The target was a SCAN box domain-containing protein from spiders of the superfamily Araneoidea, or possibly just one domain of it. Its binding site was largely helical, with hydrophobic patches among charged side chains and a polar loop at one end.

Target sequence: MLAREPTERANNYDFVKDLILKRCRLNSEKLKQCFYRHQKSAEKSWRNYAHELNSYFSEWIAELQVKTFEQLKDLLITEQLKYRVPAEVREHFLDDWIKLKTPYELAEKLDEYESIRVSEEKSLRKIVTNSKVV

The starting design was a 93-residue minibinder: SLPLKRLSRFLRFLEKWLKEGDLSEEAKIMARRMISLMRAIKRLAEKADKKKSASKEEVEELIRLADEFEPTMDKFMEKYAEDQEERRRRRRQ

Folding the sequences together gives this model.
Amino acid sequence: MLAREPTERANNYDFVKDLILKRCRLNSEKLKQCFYRHQKSAEKSWRNYAHELNSYFSEWIAELQVKTFEQLKDLLITEQLKYRVPAEVREHFLDDWIKLKTPYELAEKLDEYESIRVSEEKSLRKIVTNSKVV
Amino acid sequence: SLPLKRLSRFLRFLEKWLKEGDLSEEAKIMARRMISLMRAIKRLAEKADKKKSASKEEVEELIRLADEFEPTMDKFMEKYAEDQEERRRRRRQ
Repeated sequence: MLAREPTERANNYDFVKDLILKRCRLNSEKLKQCFYRHQKSAEKSWRNYAHELNSYFSEWIAELQVKTFEQLKDLLITEQLKYRVPAEVREHFLDDWIKLKTPYELAEKLDEYESIRVSEEKSLRKIVTNSKVV
Repeated sequence: SLPLKRLSRFLRFLEKWLKEGDLSEEAKIMARRMISLMRAIKRLAEKADKKKSASKEEVEELIRLADEFEPTMDKFMEKYAEDQEERRRRRRQ
């Protein structure tokens, strides 16, 4: 009995740690949405709005554990690329979209995808013109 | 050690959001509930951290609190997004 209780309590302590880290949070994607979508209240100052935006941004960056200027630069460039991508292209990358890497790795995948789409569009245009789609 | 600083930071963020975030009344209700749940989680986490252990009962209570917190947060975020979109539409006419 006594040996079980200390071991069980230590295992429970580790479980509590994991629960807090994984479940007691607002994830980075939600914090990002808060930052970009938050609207100014007409009744409040621009200074107050800036404080609100700073709060959402700071929590977003902290949640991602961004520590360096280069990491922040890569994050922001990546976000700008994602913002410019059409919805149907975003749908194609759905499961890979949240895996942050370098902005140039994302750009390479977007270029590759667009090259495939252009090739498929040319082929489809030929098929429709010839009326030989099978 | 337990991530008590992260919990405290997150709780202060939620409290500031409720007080200063210009939330709709429906969103405020959810925010108050989230804060209540997070305060309870923090109290249990502080007890566990002081002991460097947790009882089965403490774990079960933390699970119950987290099980309510996550869907409450999801509903809050949905309402927040709706409220921000409505505010945006009013400004654009």

All structures and outcomes here were computed rather than measured, with each effect judged by comparing predicted interfaces. Every variant was built on the best design so far, called the baseline, and every replacement was in the binder.

## Variant 1: W17->Y and Q84->I

W17, in the binder's first helix, lay against target L26, C34 and Y56 and hydrogen-bonded to Y56. Q84, in the third helix, touched target H38 and Q39 and hydrogen-bonded to the Q39 backbone.

This pair ranked lower than the baseline. Y17 retained only the packing with target Y56, while I84 grazed R37 and Q39. The smaller ring probably covered the hydrophobic patch less well, but either replacement could have been responsible.

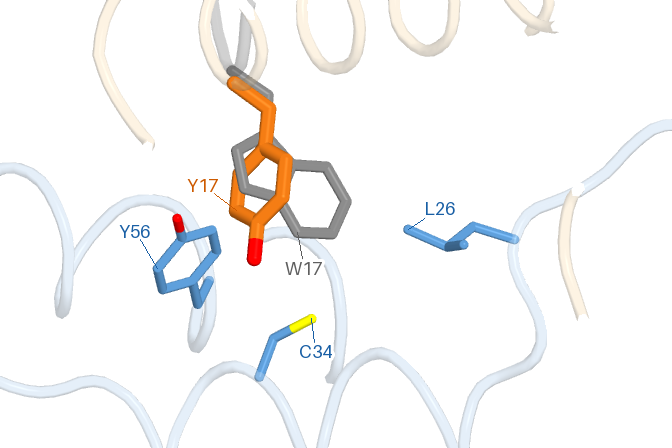
W17->Y beside target L26, C34 and Y56, with the old side chain gray, the new one orange and target residues blue. Each close-up shows one of several predicted models, with close polar atoms joined by dashes; the text follows the consensus of the predictions, so the two can differ.

## Variant 2: R6->E and S53->R

Binder R6, in the first helix, formed a salt bridge with target E63, touched L21 and sat near the like-charged R25. Binder S53, in a loop, rested against target R9.

The ranking hardly moved. E6 found no lasting partner, and R53 put a positive charge beside target R9. Neither the lost bridge nor the possible repulsion seemed to matter much.

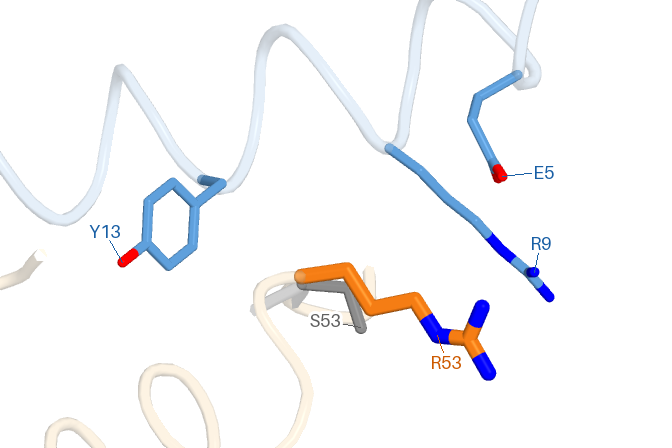
S53->R near target E5, R9 and Y13.

## Variant 3: R6->G and K51->S

Glycine removed binder R6's side chain, which had reached target L21 and E63. K51, in the second helix, had been close to another positive charge, target R9.

Predicted binding was essentially unchanged. Neither new residue held a contact, though binder S53 gained a hydrogen bond to target R9. R6 again looked dispensable in this pose.

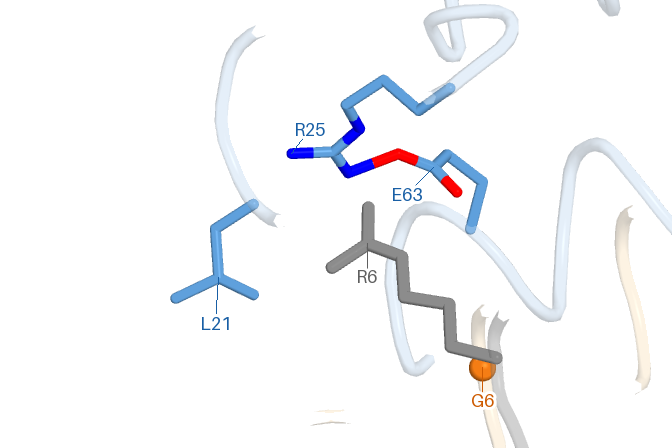
R6->G with target L21, R25 and E63.

## Variant 4: I63->V

I63, in the binder's third helix, leaned on target F15.

With valine there, the design ranked level with the baseline. V63 still reached F15, so isoleucine's extra carbon apparently added little.

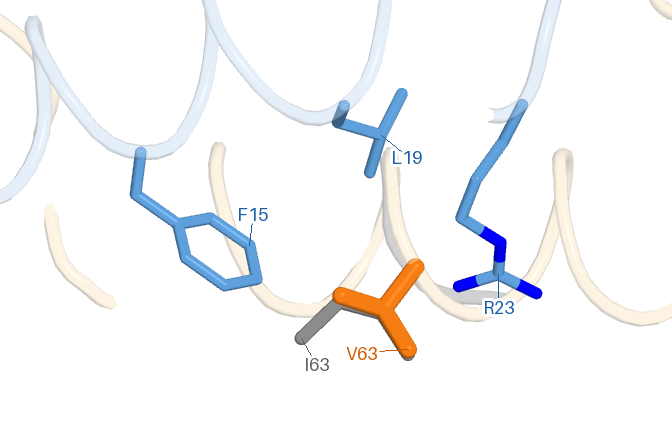
I63->V beside target F15, L19 and R23.

## Variant 5: I63->T

Threonine brought a polar hydroxyl to the spot where binder I63 met target F15.

This too left the ranking about where it was. T63 only brushed target F15, L19 and R23, suggesting that close hydrophobic packing here was optional.

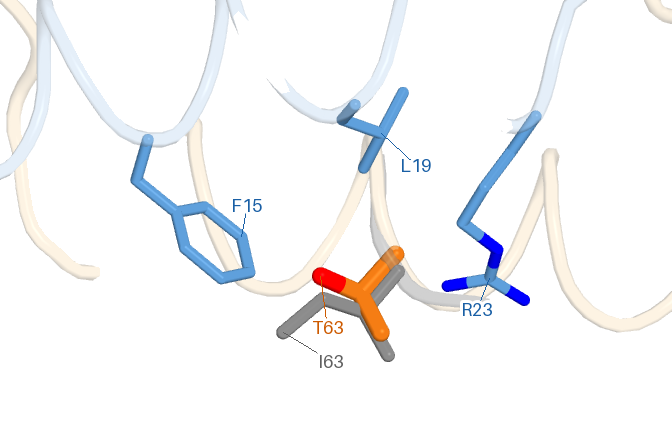
I63->T beside target F15, L19 and R23.

## Variant 6: S1->A and L2->G

At the binder's N-terminus, S1 skimmed target Y13 and K17. L2 lay against Y13, V16 and K17 and made a backbone hydrogen bond to Y13.

The variant was expected to bind about as well as the baseline. Both positions lost contact, while binder A48 settled against target Y13, perhaps compensating in part.

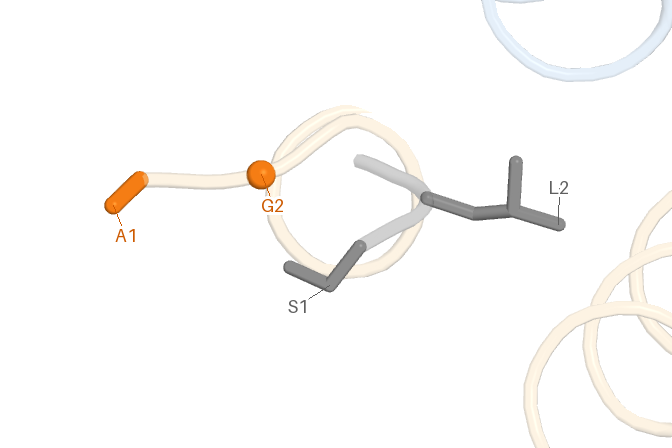
L2->G and S1->A, with the old binder overlaid on the new pose.

## Variant 7: A54->D and D67->Y

Binder A54, in a loop, touched target N12 and used its backbone to hydrogen-bond with N12 and the backbone of target R9. D67, in the third helix, formed a salt bridge with target R23.

Together, the replacements gave a weaker predicted binder. D54 had no stable contact, and binder K52, S53 and V59 lost packing nearby. Y67 lay against target L19 and R23. The loosened loop or the bulky ring may have hurt, but the pair could not separate them.

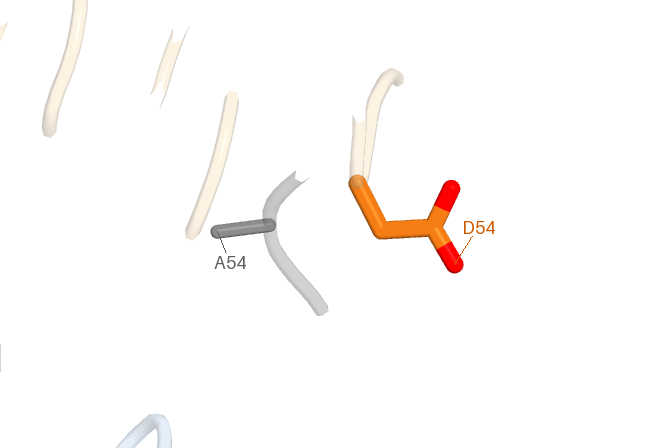
A54->D, with the old binder overlaid on the new pose.

## Variant 8: R9->A and D67->N

Each replacement removed a salt bridge: binder R9 had paired with target E59, and binder D67 with target R23.

No real change in rank followed. A9 lost contact, while N67 hydrogen-bonded to R23. Neither bridge appeared essential, perhaps because water competes well for surface charges.

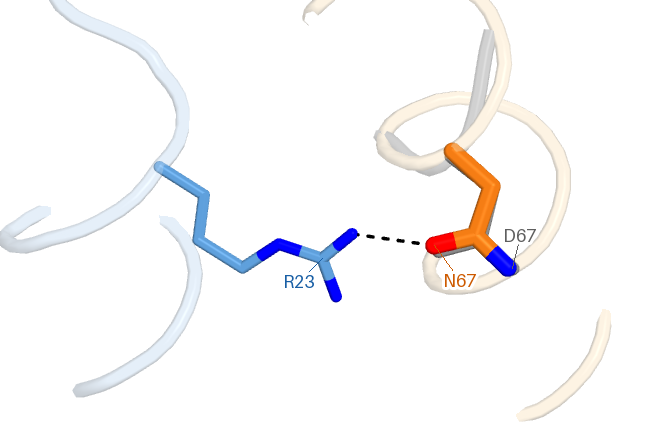
D67->N next to target R23.

## Variant 9: G21->R and K51->D

G21, at the end of the binder's first helix, only grazed target H38, K44 and E52. Binder K51 sat near the like-charged target R9.

The design ranked alongside the baseline. R21 reached target E52 and hydrogen-bonded to Y56, while D51 found no partner. Binder Q84 lost its contact with target H38, which may have offset any gain.

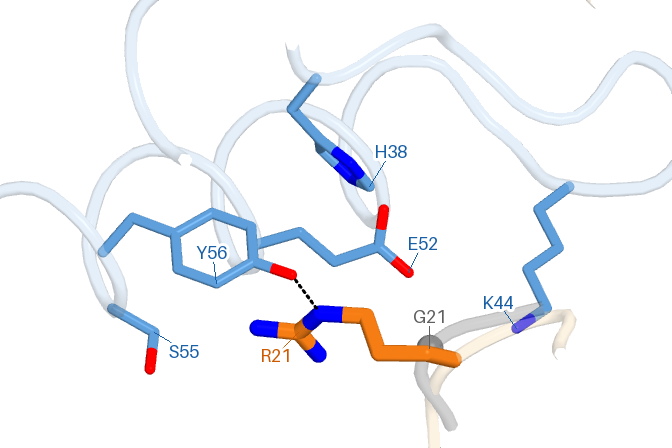
G21->R among target H38, K44, E52, S55 and Y56.

## Variant 10: R87->L and R91->I

Late in the binder's third helix, R87 touched target Q39 and hydrogen-bonded to its backbone. R91 bonded to the backbone of target K40.

Predicted binding held steady. L87 still lay against Q39, and I91 brushed Q39 and K40, so the lost hydrogen bonds had probably contributed little.

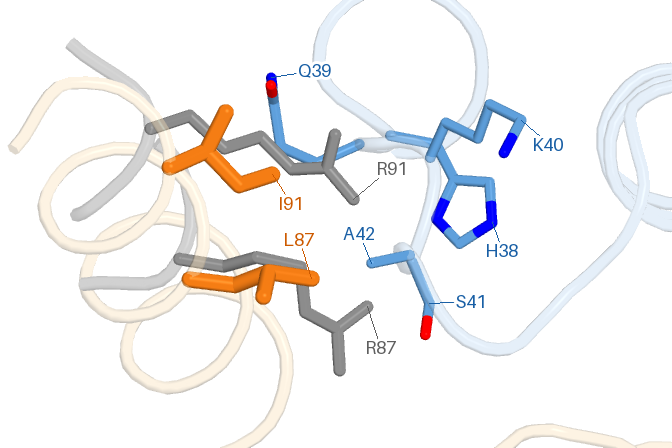
R87->L and R91->I along target H38 to A42.

## Variant 11: R9->T and V59->Q

Binder R9 formed a salt bridge with target E59. Binder V59, in the third helix, nestled against target N12 and F15.

This variant was expected to be a weaker binder. T9 only skimmed E59, while Q59 hydrogen-bonded to N12 and still touched F15. Binder L2 also let go of target Y13 and V16. Since variant 8 had tolerated losing the bridge, the likelier cause was a longer, polar side chain in valine's place, though this was not isolated.

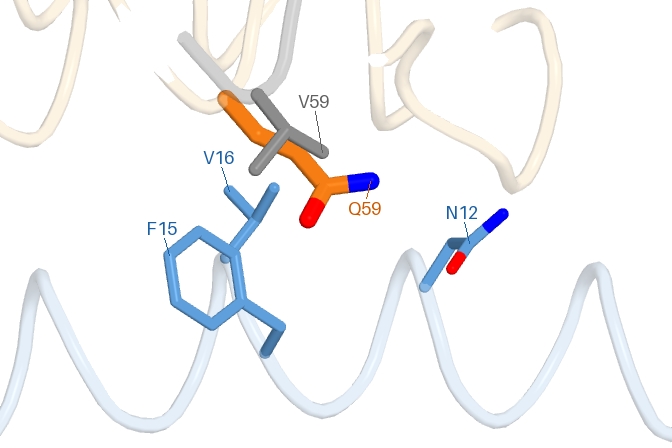
V59->Q beside target N12, F15 and V16.

## Variant 12: A54->D

This time binder A54, with its backbone hydrogen bonds to target R9 and N12, was replaced alone.

The result ranked much like the baseline. D54 gave up those bonds and rested against target Y13, while binder R6 gained a hydrogen bond to the target E63 backbone. The drop in variant 7 therefore probably came from D67->Y or the combination.

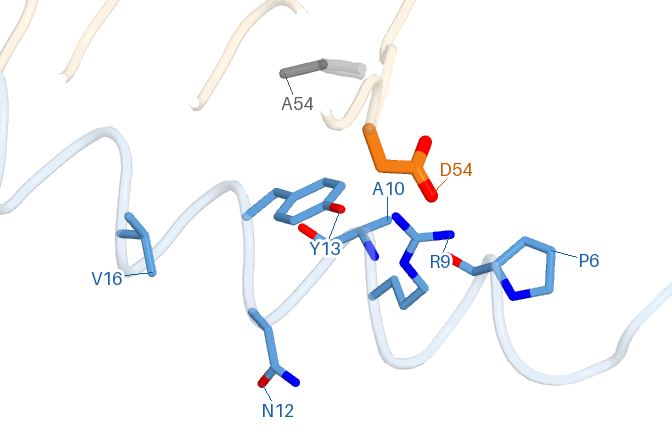
A54->D near target R9, N12 and Y13.

## Variant 13: S53->N and S55->G

In the same binder loop, S53 touched target R9, and S55 lightly met R9 and N12.

There was little to choose between this variant and the baseline. N53 kept the R9 contact and G55 grazed N12, consistent with a loop that tolerated varied side chains.

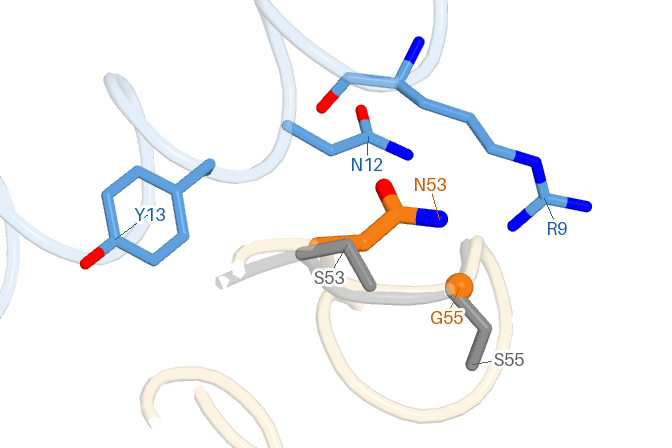
S53->N and S55->G near target R9, N12 and Y13.

## Variant 14: E70->D and Q84->F

E70, in the binder's third helix, lay against target R23 and formed a salt bridge with it. Binder Q84 touched target H38 and Q39 and bonded to the Q39 backbone.

The pair ranked higher and became the new baseline. D70 kept the bridge with a shorter side chain, and F84 spread across target Q39, K40 and S41. The pose shifted too, bringing binder P3 and R6 against target C24. A flat ring may have covered the target loop better than glutamine, or the isoleucine of variant 1, but neither replacement was tested alone.

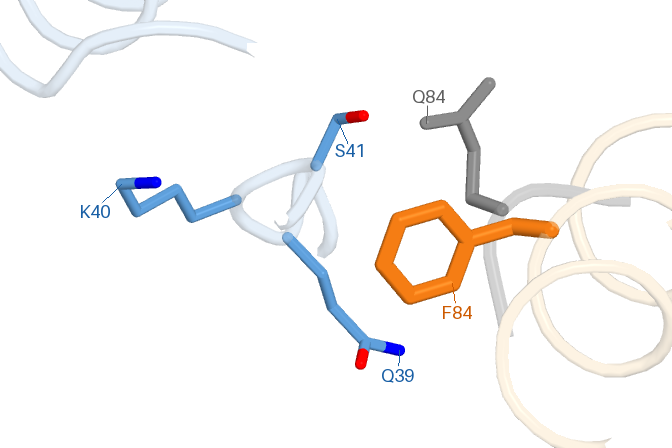
Q84->F with target Q39, K40 and S41, the old binder overlaid on the new pose.

## Variant 15: S53->Y and I63->Y

Tyrosines replaced binder S53, which touched target R9, and binder I63, which touched target F15.

The ranking stayed close to the new baseline's. Y53 skimmed target Y13, and Y63 lay against L19. Both rings seemed to exchange one peripheral contact for another.

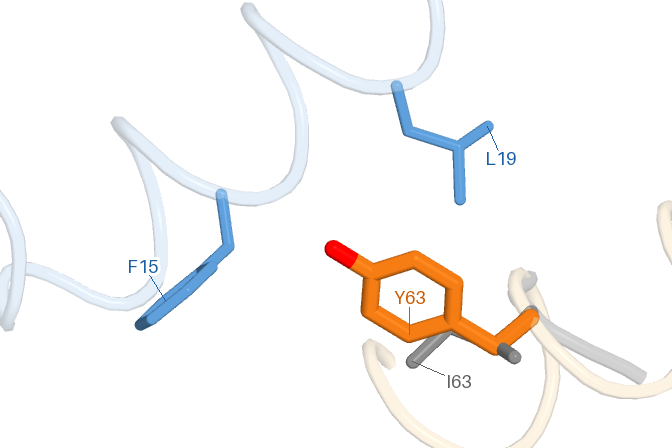
I63->Y beside target F15 and L19.

## Variant 16: R88->E

Since the pose had shifted, binder R88 in the third helix had only brushed target Q39.

Reversing its charge produced a stronger predicted binder, which was carried forward as the baseline. E88 rested against target S41 and hydrogen-bonded to it and to the A42 backbone, while binder R91 gained contact with target E43. A carboxylate can accept hydrogen bonds from hydroxyls and backbone amides, which arginine's side chain cannot, and that likely explained the gain.

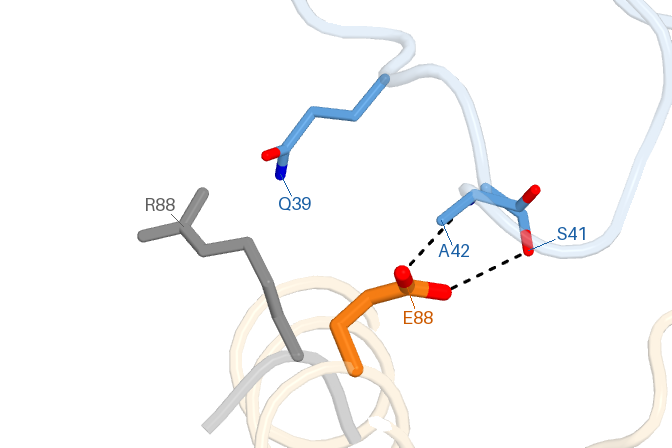
R88->E with target Q39, S41 and A42.

## Variant 17: R87->E

The neighboring binder residue, R87, no longer had a lasting contact with the target.

Here the same charge reversal made no appreciable difference to the rank. E87 found no partner either, suggesting that E88 had helped through local geometry more than overall charge.

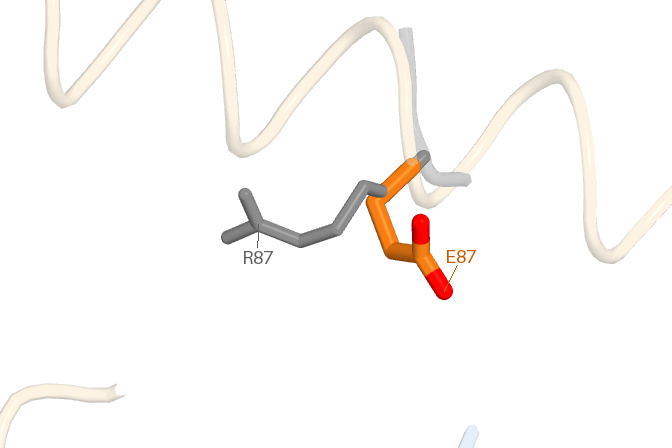
R87->E, with no target residue close enough to draw.

## Variant 18: F10->M and R87->E

F10, in the binder's first helix, now lay against target N27 and L31, while binder R87 had no regular partner.

The combination ranked lower. The pose shifted, placing M10 against target C24, R25 and L26, and binder P3 and R6 lost their hold on C24. E87 again made no stable contact. Because R87->E alone had been neutral, F10->M was the likely cause, perhaps because flexible methionine held the helix in place less well than a rigid ring.

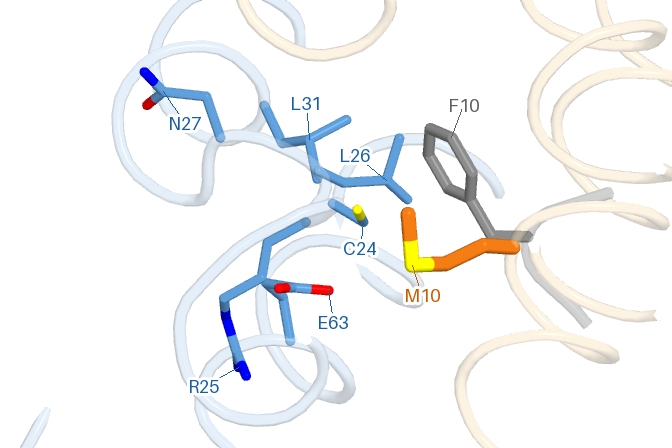
F10->M amid target C24 to N27, L31 and E63.

## The final design

The best design was variant 16, carrying E70->D, Q84->F and R88->E. It ranked far higher than the start, and its interface was predicted with confidence.

Final sequence: SLPLKRLSRFLRFLEKWLKEGDLSEEAKIMARRMISLMRAIKRLAEKADKKKSASKEEVEELIRLADEFDPTMDKFMEKYAEDFEERERRRRQ

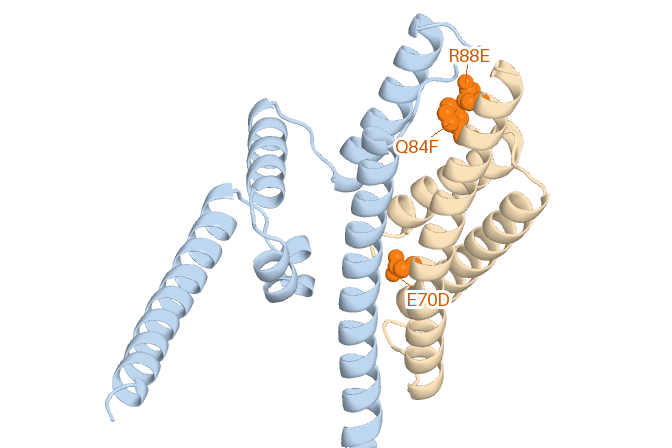
The final complex, with the target pale blue, the binder pale orange and the side chains that differ from the start as orange spheres.

The predictions favored a binder that paired hydrophobic packing with a hold on the target's Q39 to E43 loop. The clearest preference was for a hydrogen-bond acceptor, glutamate, at binder position 88, facing target S41 and A42. Aromatic F84 against that loop and acidic D70 opposite target R23 were favored as a pair.

In the binder's first helix, the predictions supported keeping aromatic F10 by target N27 and L31 and, less certainly, W17 by C34. Binder F13 also covered target L31 and Y56 but was never varied. A compact hydrophobic residue at binder position 59 appeared to suit target N12 and F15.

Binder positions 1, 2, 6, 51, 53, 55, 63 and 87 were forgiving in the poses tested. The replacements to avoid were F10->M and, more tentatively because they were never isolated, W17->Y, Q84->I, V59->Q and D67->Y.